The target is an actinomycete protein of peptidase inhibitor family I36, or possibly a single domain of one. Its binding site combines exposed hydrophobic side chains, a small glycine-rich loop and an acidic edge.

Target sequence: MASLAIPACASGWLCLWEDANGGGRRLIFQSEGWQSLVPYGFERKTSSWRNNQPCSDAAILGDGAGGVLNLGDCAYGASMGSWDNRAVDVGA

Starting nanobody (VHH) sequence: QVQLQESGGGLVQAGGSLRLSCVASGRISSNRFDVWFRQAPGKERKFVAAIRRGAPGYAESVKGRFTISRDNAKNTVHLQMNSLKPEDTAVYYCHSILKRTGANYWGKGTQVTVSS

All structures and binding outcomes here were computed, and none was measured in an experiment. Residues are numbered sequentially along each chain, not by an antibody scheme.

In the starting model, the target's Trp34, Ile60 and Val68 formed a patch covered by the binder's Phe33, Phe47, Ala50 and Ile97. Framework residues held the target's Gly64 to Gly66 loop, while binder Arg52, Arg53 and Lys99 made salt bridges to the acidic edge, Glu32 and Asp57. This nanobody served as the first lead.

## Design 1: Arg100Leu + Thr101Gln

In the binder's CDR3, Arg100 grazed target Ser56 and Ala58, and the backbone of Thr101 hydrogen-bonded to target Asn70. The bottom line on Arg100Leu + Thr101Gln was poorer predicted binding, so the lead stayed. No reliable pose emerged, and neither change could be singled out as the cause.

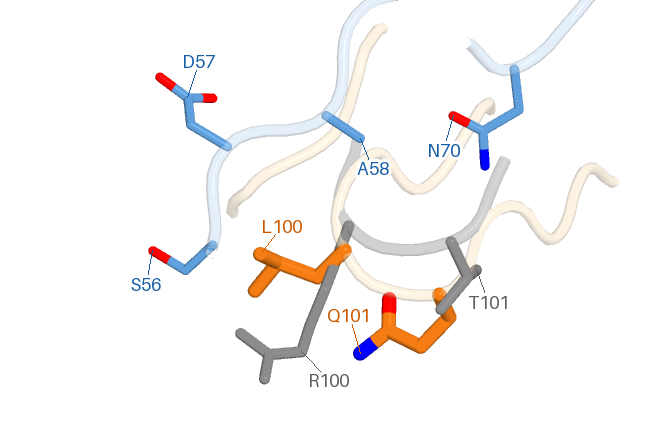
Arg100Leu + Thr101Gln near target Ser56, Ala58 and Asn70, with old side chains gray, new ones orange and target residues blue. The close-ups each come from a single predicted structure, whose polar contacts are dashed; a bond that most other predictions lack is treated as absent in the text.

## Design 2: Phe33Asn + Arg52Phe + Ala55Met

Phe33 in CDR1 lay against target Gly33, Trp34, Ile60 and Gly91. In CDR2, Arg52 paired with target Glu32 and Asp57, and Ala55 brushed target Gly33. The three changes together were flagged for lower predicted affinity and dropped. The complex could not be modelled with confidence, though losing both an aromatic ring and a positive charge plausibly hurt.

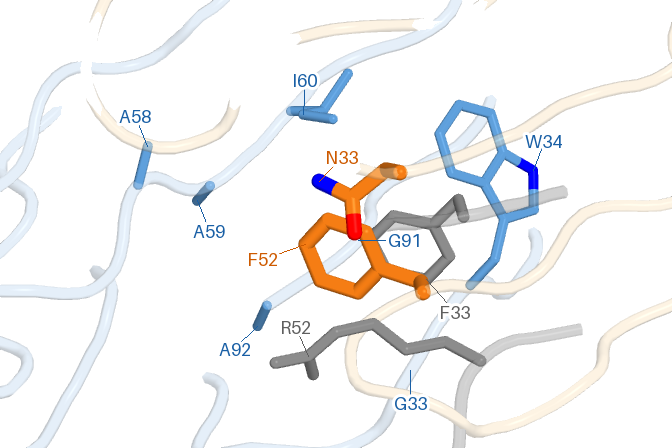
Phe33Asn and Arg52Phe near target Gly33, Trp34, Ile60 and Gly91.

## Design 3: Phe33Val

Here a small branched side chain replaced the CDR1 ring that covered target Trp34 and Ile60. Under Phe33Val, predicted affinity went down, and phenylalanine was kept. There was no dependable pose to inspect, but valine is also hydrophobic, which suggests that the position needed the ring's reach or flat shape.

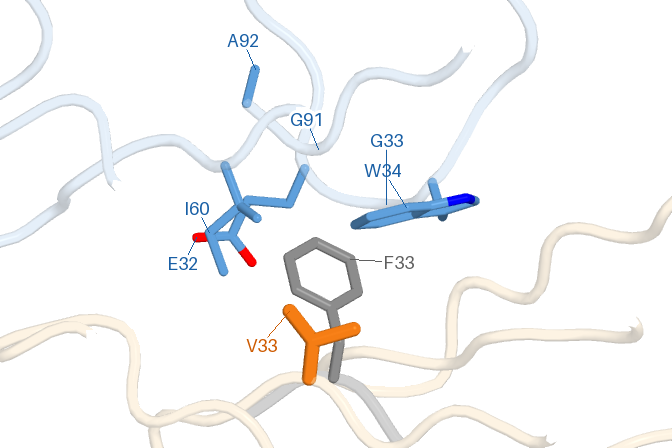
Phe33Val beside target Gly33, Trp34, Ile60 and Gly91.

## Design 4: Thr101Leu

Thr101 in CDR3 bonded to target Asn70 through its backbone. With the current lead as the baseline, Thr101Leu left predicted affinity about level and was not adopted. Its pose was uncertain, although a bond made by the main chain can often survive a different side chain.

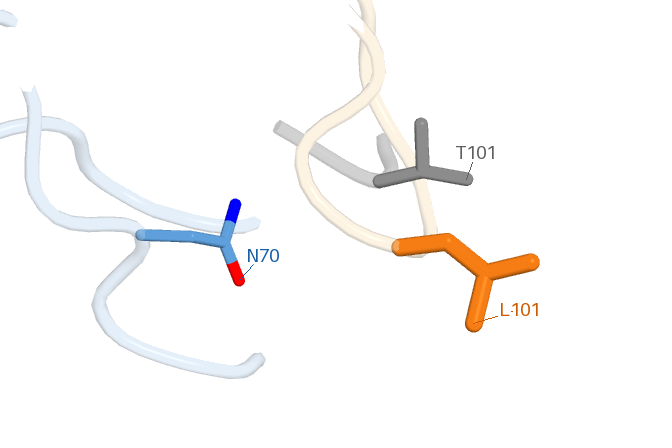
Thr101Leu laid onto the earlier design's pose, beside target Asn70.

## Design 5: Asn104Leu

Asn104 in CDR3 made only glancing contact with target Val68, and leucine offered a nonpolar group of similar size. The verdict on Asn104Leu was weaker predicted binding, so it was discarded. Without a trustworthy pose, the contacts could not explain the loss.

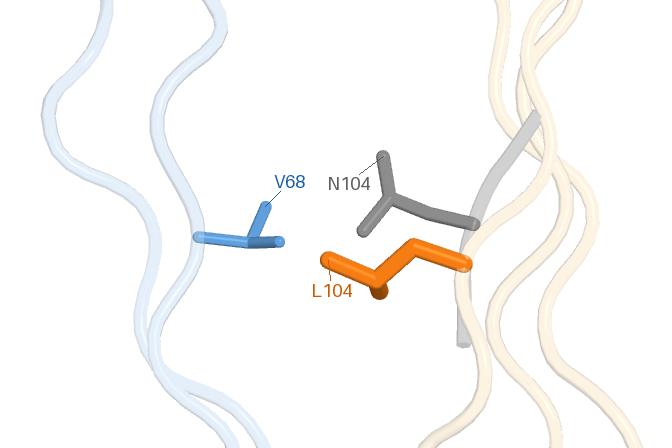
Asn104Leu next to target Val68.

## Design 6: Ala55Arg + Ile97Leu

Ala55 in CDR2 just reached target Gly33, while Ile97 in CDR3 rested on target Trp34, Ile60 and Val68. Predicted affinity registered a drop for Ala55Arg + Ile97Leu, leaving the lead as it was. The binder could not be placed reliably. Leucine's different branching may have fitted the patch less well, but its effect was not separated from the arginine's.

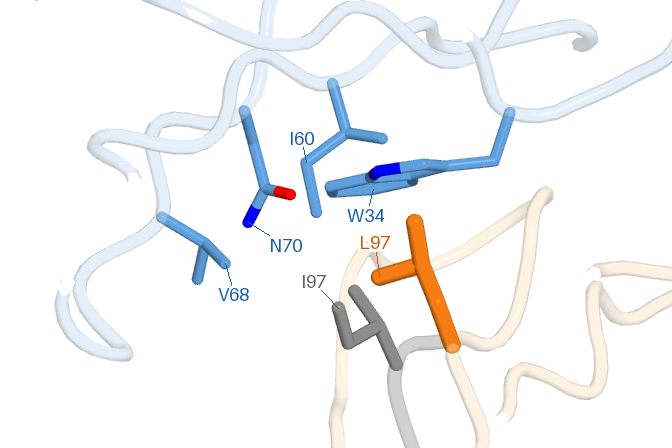
Ile97Leu among target Trp34, Ile60, Val68 and Asn70.

## Design 7: Val35Lys

Val35 in CDR1 had no consistent contact with the target. Under Val35Lys, predicted affinity went up, and this design became the current lead.

Lys35 lay against target Trp34, probably because its long hydrocarbon stem could reach a ring that valine could not. Binder Phe33 also gained contact with target Glu32, and binder Arg45 bonded to the backbone of target Ala65. In exchange, binder Ile97 and Lys99 lost their packing against target Trp34 and Ala58, respectively.

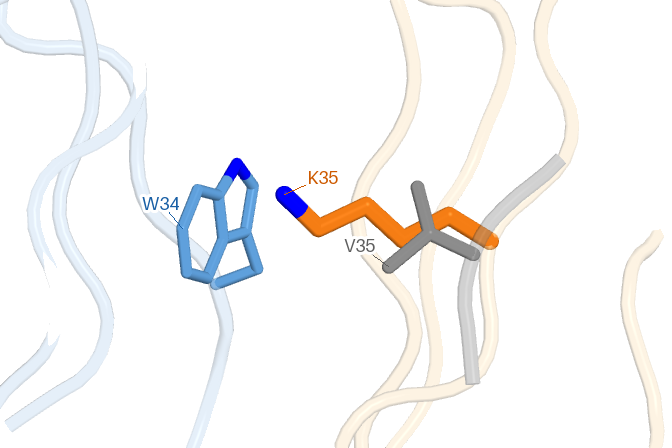
Val35Lys beside target Trp34.

## Design 8: Phe33His

Binder Phe33 now touched target Glu32, Gly33, Trp34, Ile60 and Gly91. Relative to the current lead, Phe33His lowered predicted affinity sharply and was rejected. No convincing pose was found. Histidine is aromatic, but its smaller, more polar ring was probably a poor cover for this hydrophobic surface.

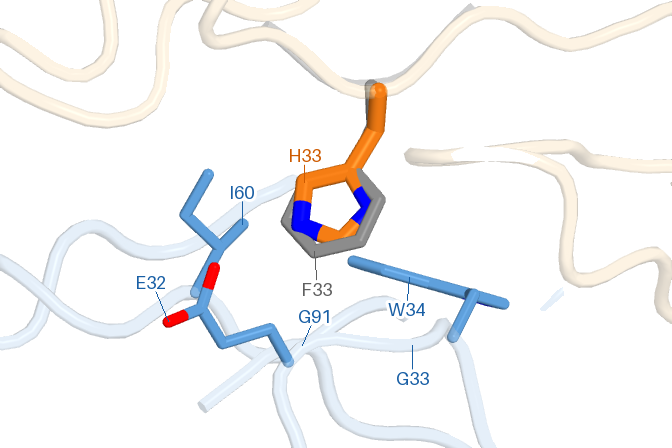
Phe33His near target Glu32, Trp34, Ile60 and Gly91.

## Design 9: Phe33Trp + Lys35Tyr + Thr101Val

Bulkier aromatics replaced Phe33 and Lys35, both in contact with target Trp34, and valine replaced Thr101, the partner of target Asn70. The bottom line was much poorer predicted binding, and none of the changes was kept. Crowding around Trp34 is one possible cause, but the pose was too uncertain to confirm it.

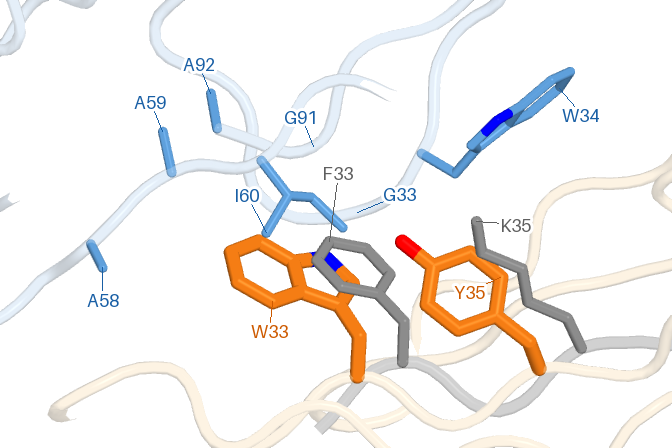
Phe33Trp and Lys35Tyr near target Trp34, Ile60 and Gly91.

## Design 10: Arg52Glu

In the current lead, Arg52 in CDR2 hydrogen-bonded to the backbone of target Glu32. Arg52Glu was flagged for a steep fall in predicted affinity and set aside. It gave no reliable pose, but a negative charge so near target Glu32 and Asp57 would likely be repelled.

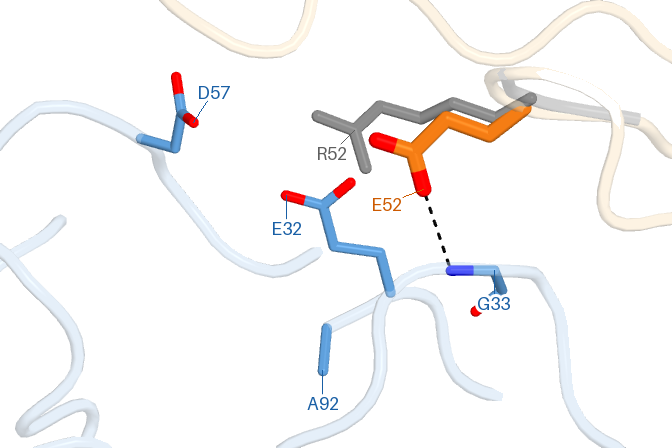
Arg52Glu near target Glu32, Gly33 and Asp57.

## Design 11: Phe33Val + Lys35Val + Ala55Gly

This design shortened Phe33 and Lys35, which leaned on target Trp34, along with Ala55, which skimmed target Gly33. Under these changes, predicted affinity went far down, and the lead stood. The binding geometry was unresolved. The loss agreed with the earlier single changes, in which valine was the poorer choice at both CDR1 positions.

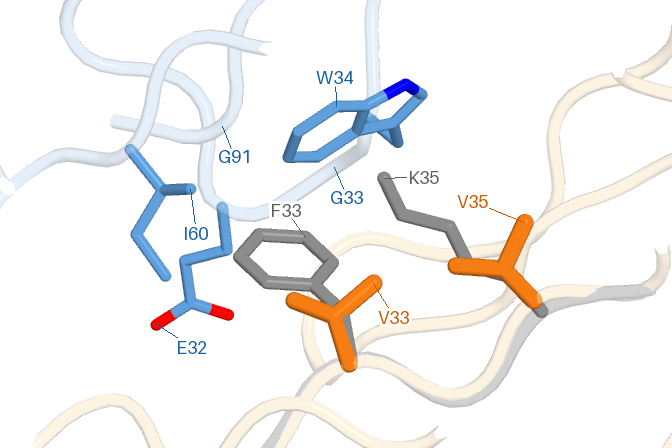
Phe33Val and Lys35Val laid onto the earlier design's pose, near target Trp34, Ile60 and Gly91.

## Design 12: Arg52Tyr + Ala55Arg + Gly57Gln

All three changes fell in CDR2. Arg52 bonded to the backbone of target Glu32, while Ala55 and Gly57 scarcely met target Gly33 and Trp34, respectively. With the current lead as the baseline, the trio raised predicted affinity and was carried forward alongside Lys35.

Tyr52 settled against target Glu32 and Gly33. Arg55 lay along Glu32, forming a salt bridge and a hydrogen bond to its backbone, and Gln57 reached target Trp34. Binder Ile97 also regained Trp34, though Phe33 lost Glu32. The loop seemed to profit from fuller packing with a positive charge still facing the acidic edge, but no one change could take the credit.

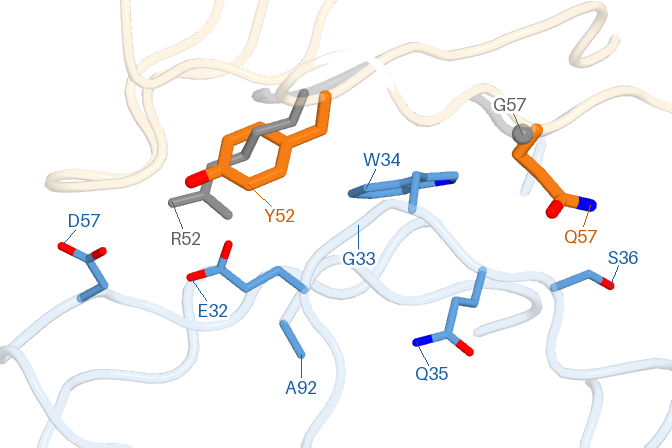
Arg52Tyr and Gly57Gln near target Glu32, Gly33 and Trp34.

## Design 13: Phe33Tyr

This change added a hydroxyl to the CDR1 ring that sat on target Gly33, Trp34, Ile60 and Gly91. The verdict on Phe33Tyr was essentially unchanged predicted binding, so the lead remained.

Tyr33 kept those contacts and hydrogen-bonded to the backbone of Gly91. However, binder Arg55 lost its packing and salt bridge with target Glu32, which may have offset the gain.

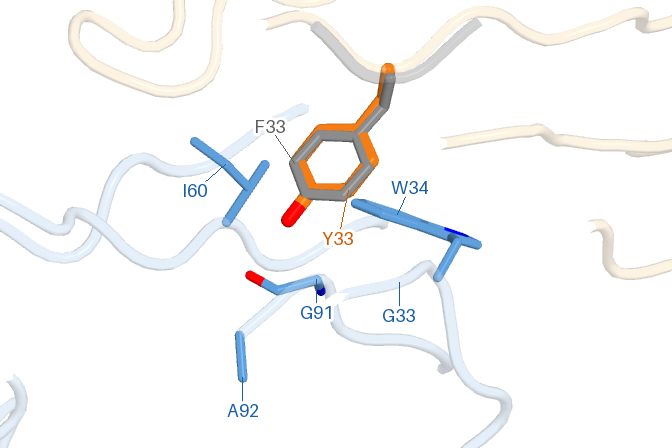
Phe33Tyr beside target Gly33, Trp34, Ile60 and Gly91.

## Design 14: Asn104Gln

Asn104 in CDR3, at the fringe of target Val68, was lengthened by one carbon. Predicted affinity read flat for Asn104Gln, which was not retained. Gln104 made fuller contact with Val68, but binder Arg55 lost its salt bridge to target Glu32 and binder His95 left target Gly66. The gains and losses apparently balanced.

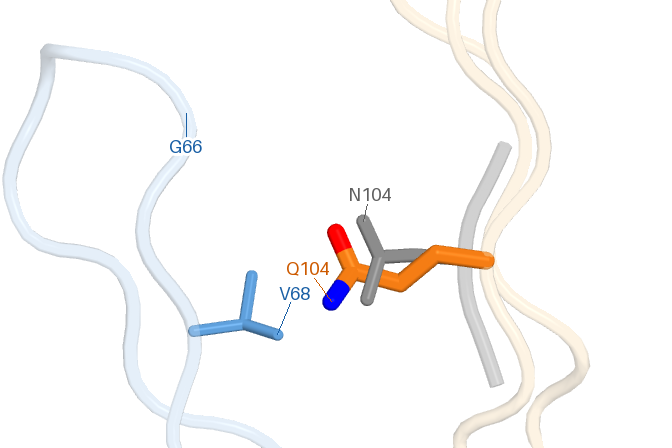
Asn104Gln near target Gly66 and Val68.

## Design 15: Tyr52Trp + Gly102Asp

Tyr52 in CDR2 rested on target Glu32 and Gly33, and Gly102 in CDR3 lightly touched target Ile60, Val68 and Asn70. Under Tyr52Trp + Gly102Asp, predicted affinity fell steeply, and the pair was dropped. No credible pose resulted. Tryptophan may have been too large, or aspartate may have put a charge too near the hydrophobic patch.

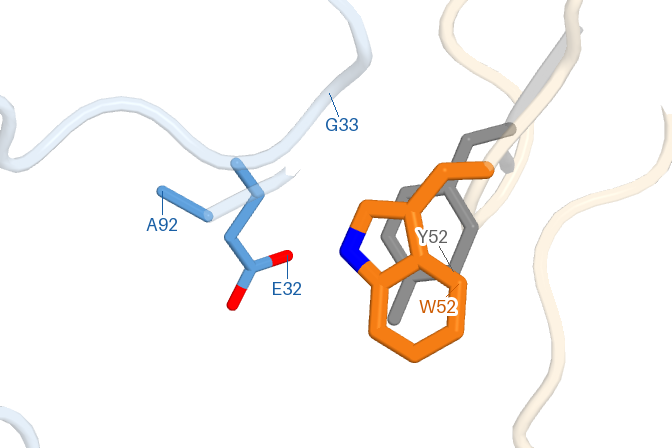
Tyr52Trp near target Glu32, Gly33 and Ala92.

## Design 16: Ile97Asn

A polar amide replaced Ile97, the CDR3 residue spanning target Trp34, Ile60 and Val68. Against the current lead, Ile97Asn kept predicted affinity near baseline and was not taken up.

Asn97 retained only Ile60, and binder Arg55 lost its salt bridge, while binder Phe47 gained packing against target Gly64. The contacts did not readily explain the tolerance, which hinted that isoleucine's full bulk was dispensable.

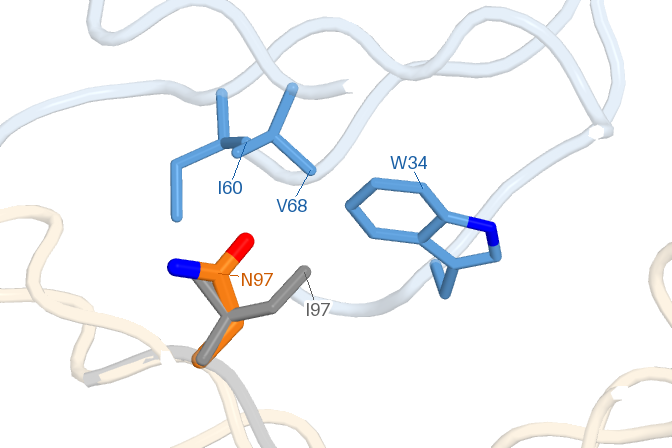
Ile97Asn among target Trp34, Ile60 and Val68.

## Design 17: Phe33Tyr + Ile97Val

Binder Phe33 and Ile97 both touched target Trp34 and Ile60, and this design enlarged the first while trimming the second. The bottom line on Phe33Tyr + Ile97Val was greatly improved predicted binding, making it the current lead.

Tyr33 covered target Trp34, Ile60 and Gly91 and hydrogen-bonded to the backbone of target Glu32. Val97 held Ile60 and Val68, and binder Lys99 gained contact with Glu32 and a bond to the backbone of target Ala92. Tyrosine alone had made little difference, so the smaller valine may have let it settle differently. Valine was never tried alone, however, and might have helped independently.

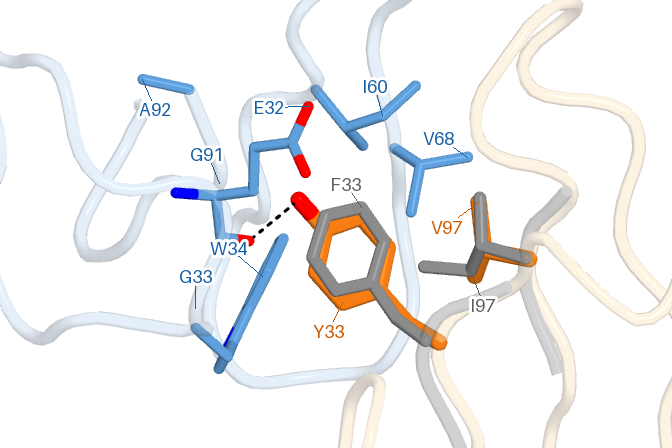
Phe33Tyr + Ile97Val among target Glu32, Trp34, Ile60, Val68 and Gly91.

## Design 18: Tyr33Glu + Thr101Asn

Binder Tyr33 linked the hydrophobic patch to the backbone of target Glu32, and Thr101 still bonded to target Asn70. Tyr33Glu + Thr101Asn was flagged for lower predicted affinity and was not kept.

Asn101 preserved the backbone bond. Glu33 touched and hydrogen-bonded to target Trp34 but gave up Ile60 and Gly91. Binder Lys35 left Trp34 for a salt bridge with target Asp89, and binder Phe47 lost its hold on Trp34 and Gly64. The new polar contacts apparently could not repay the lost packing.

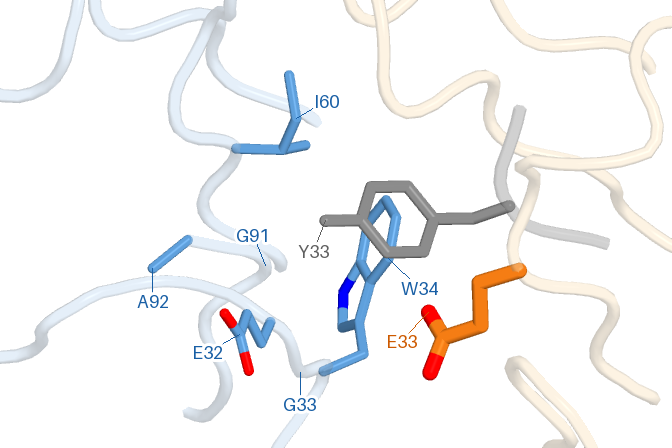
Tyr33Glu near target Glu32, Trp34, Ile60 and Gly91.

## What the predictions favor

The best overall was design 17, carrying Phe33Tyr + Val35Lys + Arg52Tyr + Ala55Arg + Gly57Gln + Ile97Val. It had a confidently modelled interface and was predicted to bind far better than the starting nanobody.

Final sequence: QVQLQESGGGLVQAGGSLRLSCVASGRISSNRYDKWFRQAPGKERKFVAAIYRGRPQYAESVKGRFTISRDNAKNTVHLQMNSLKPEDTAVYYCHSVLKRTGANYWGKGTQVTVSS

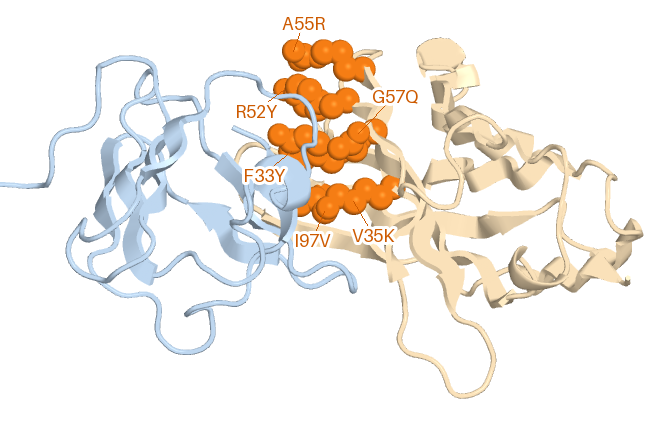
The final complex, with the target pale blue, the binder pale orange and side chains that differ from the start as orange spheres.

The predictions favored a binder that covered the target's Trp34, Ile60 and Val68 with well-sized side chains. Binder position 33 needed a six-membered aromatic ring, and did best as tyrosine paired with a compact valine at 97. Lys35 and Gln57 supplied long side chains that joined Phe47 and Ala50 around target Trp34.

At the acidic edge, the favored arrangement set binder Tyr52 and Arg55 against target Glu32, and binder Lys99 against target Asp57. Framework residues Phe37, Arg45, Phe47 and Trp106 held the target's glycine-rich loop, though none was ever varied.

The changes to avoid, by these predictions, were valine or histidine at binder position 33, a negative charge at 52 and leucine at 104. Asparagine, glutamate or tryptophan at 33, tyrosine at 35, tryptophan at 52 and aspartate at 102 also appeared in poorer designs, but only alongside other changes, so the case against each was less certain.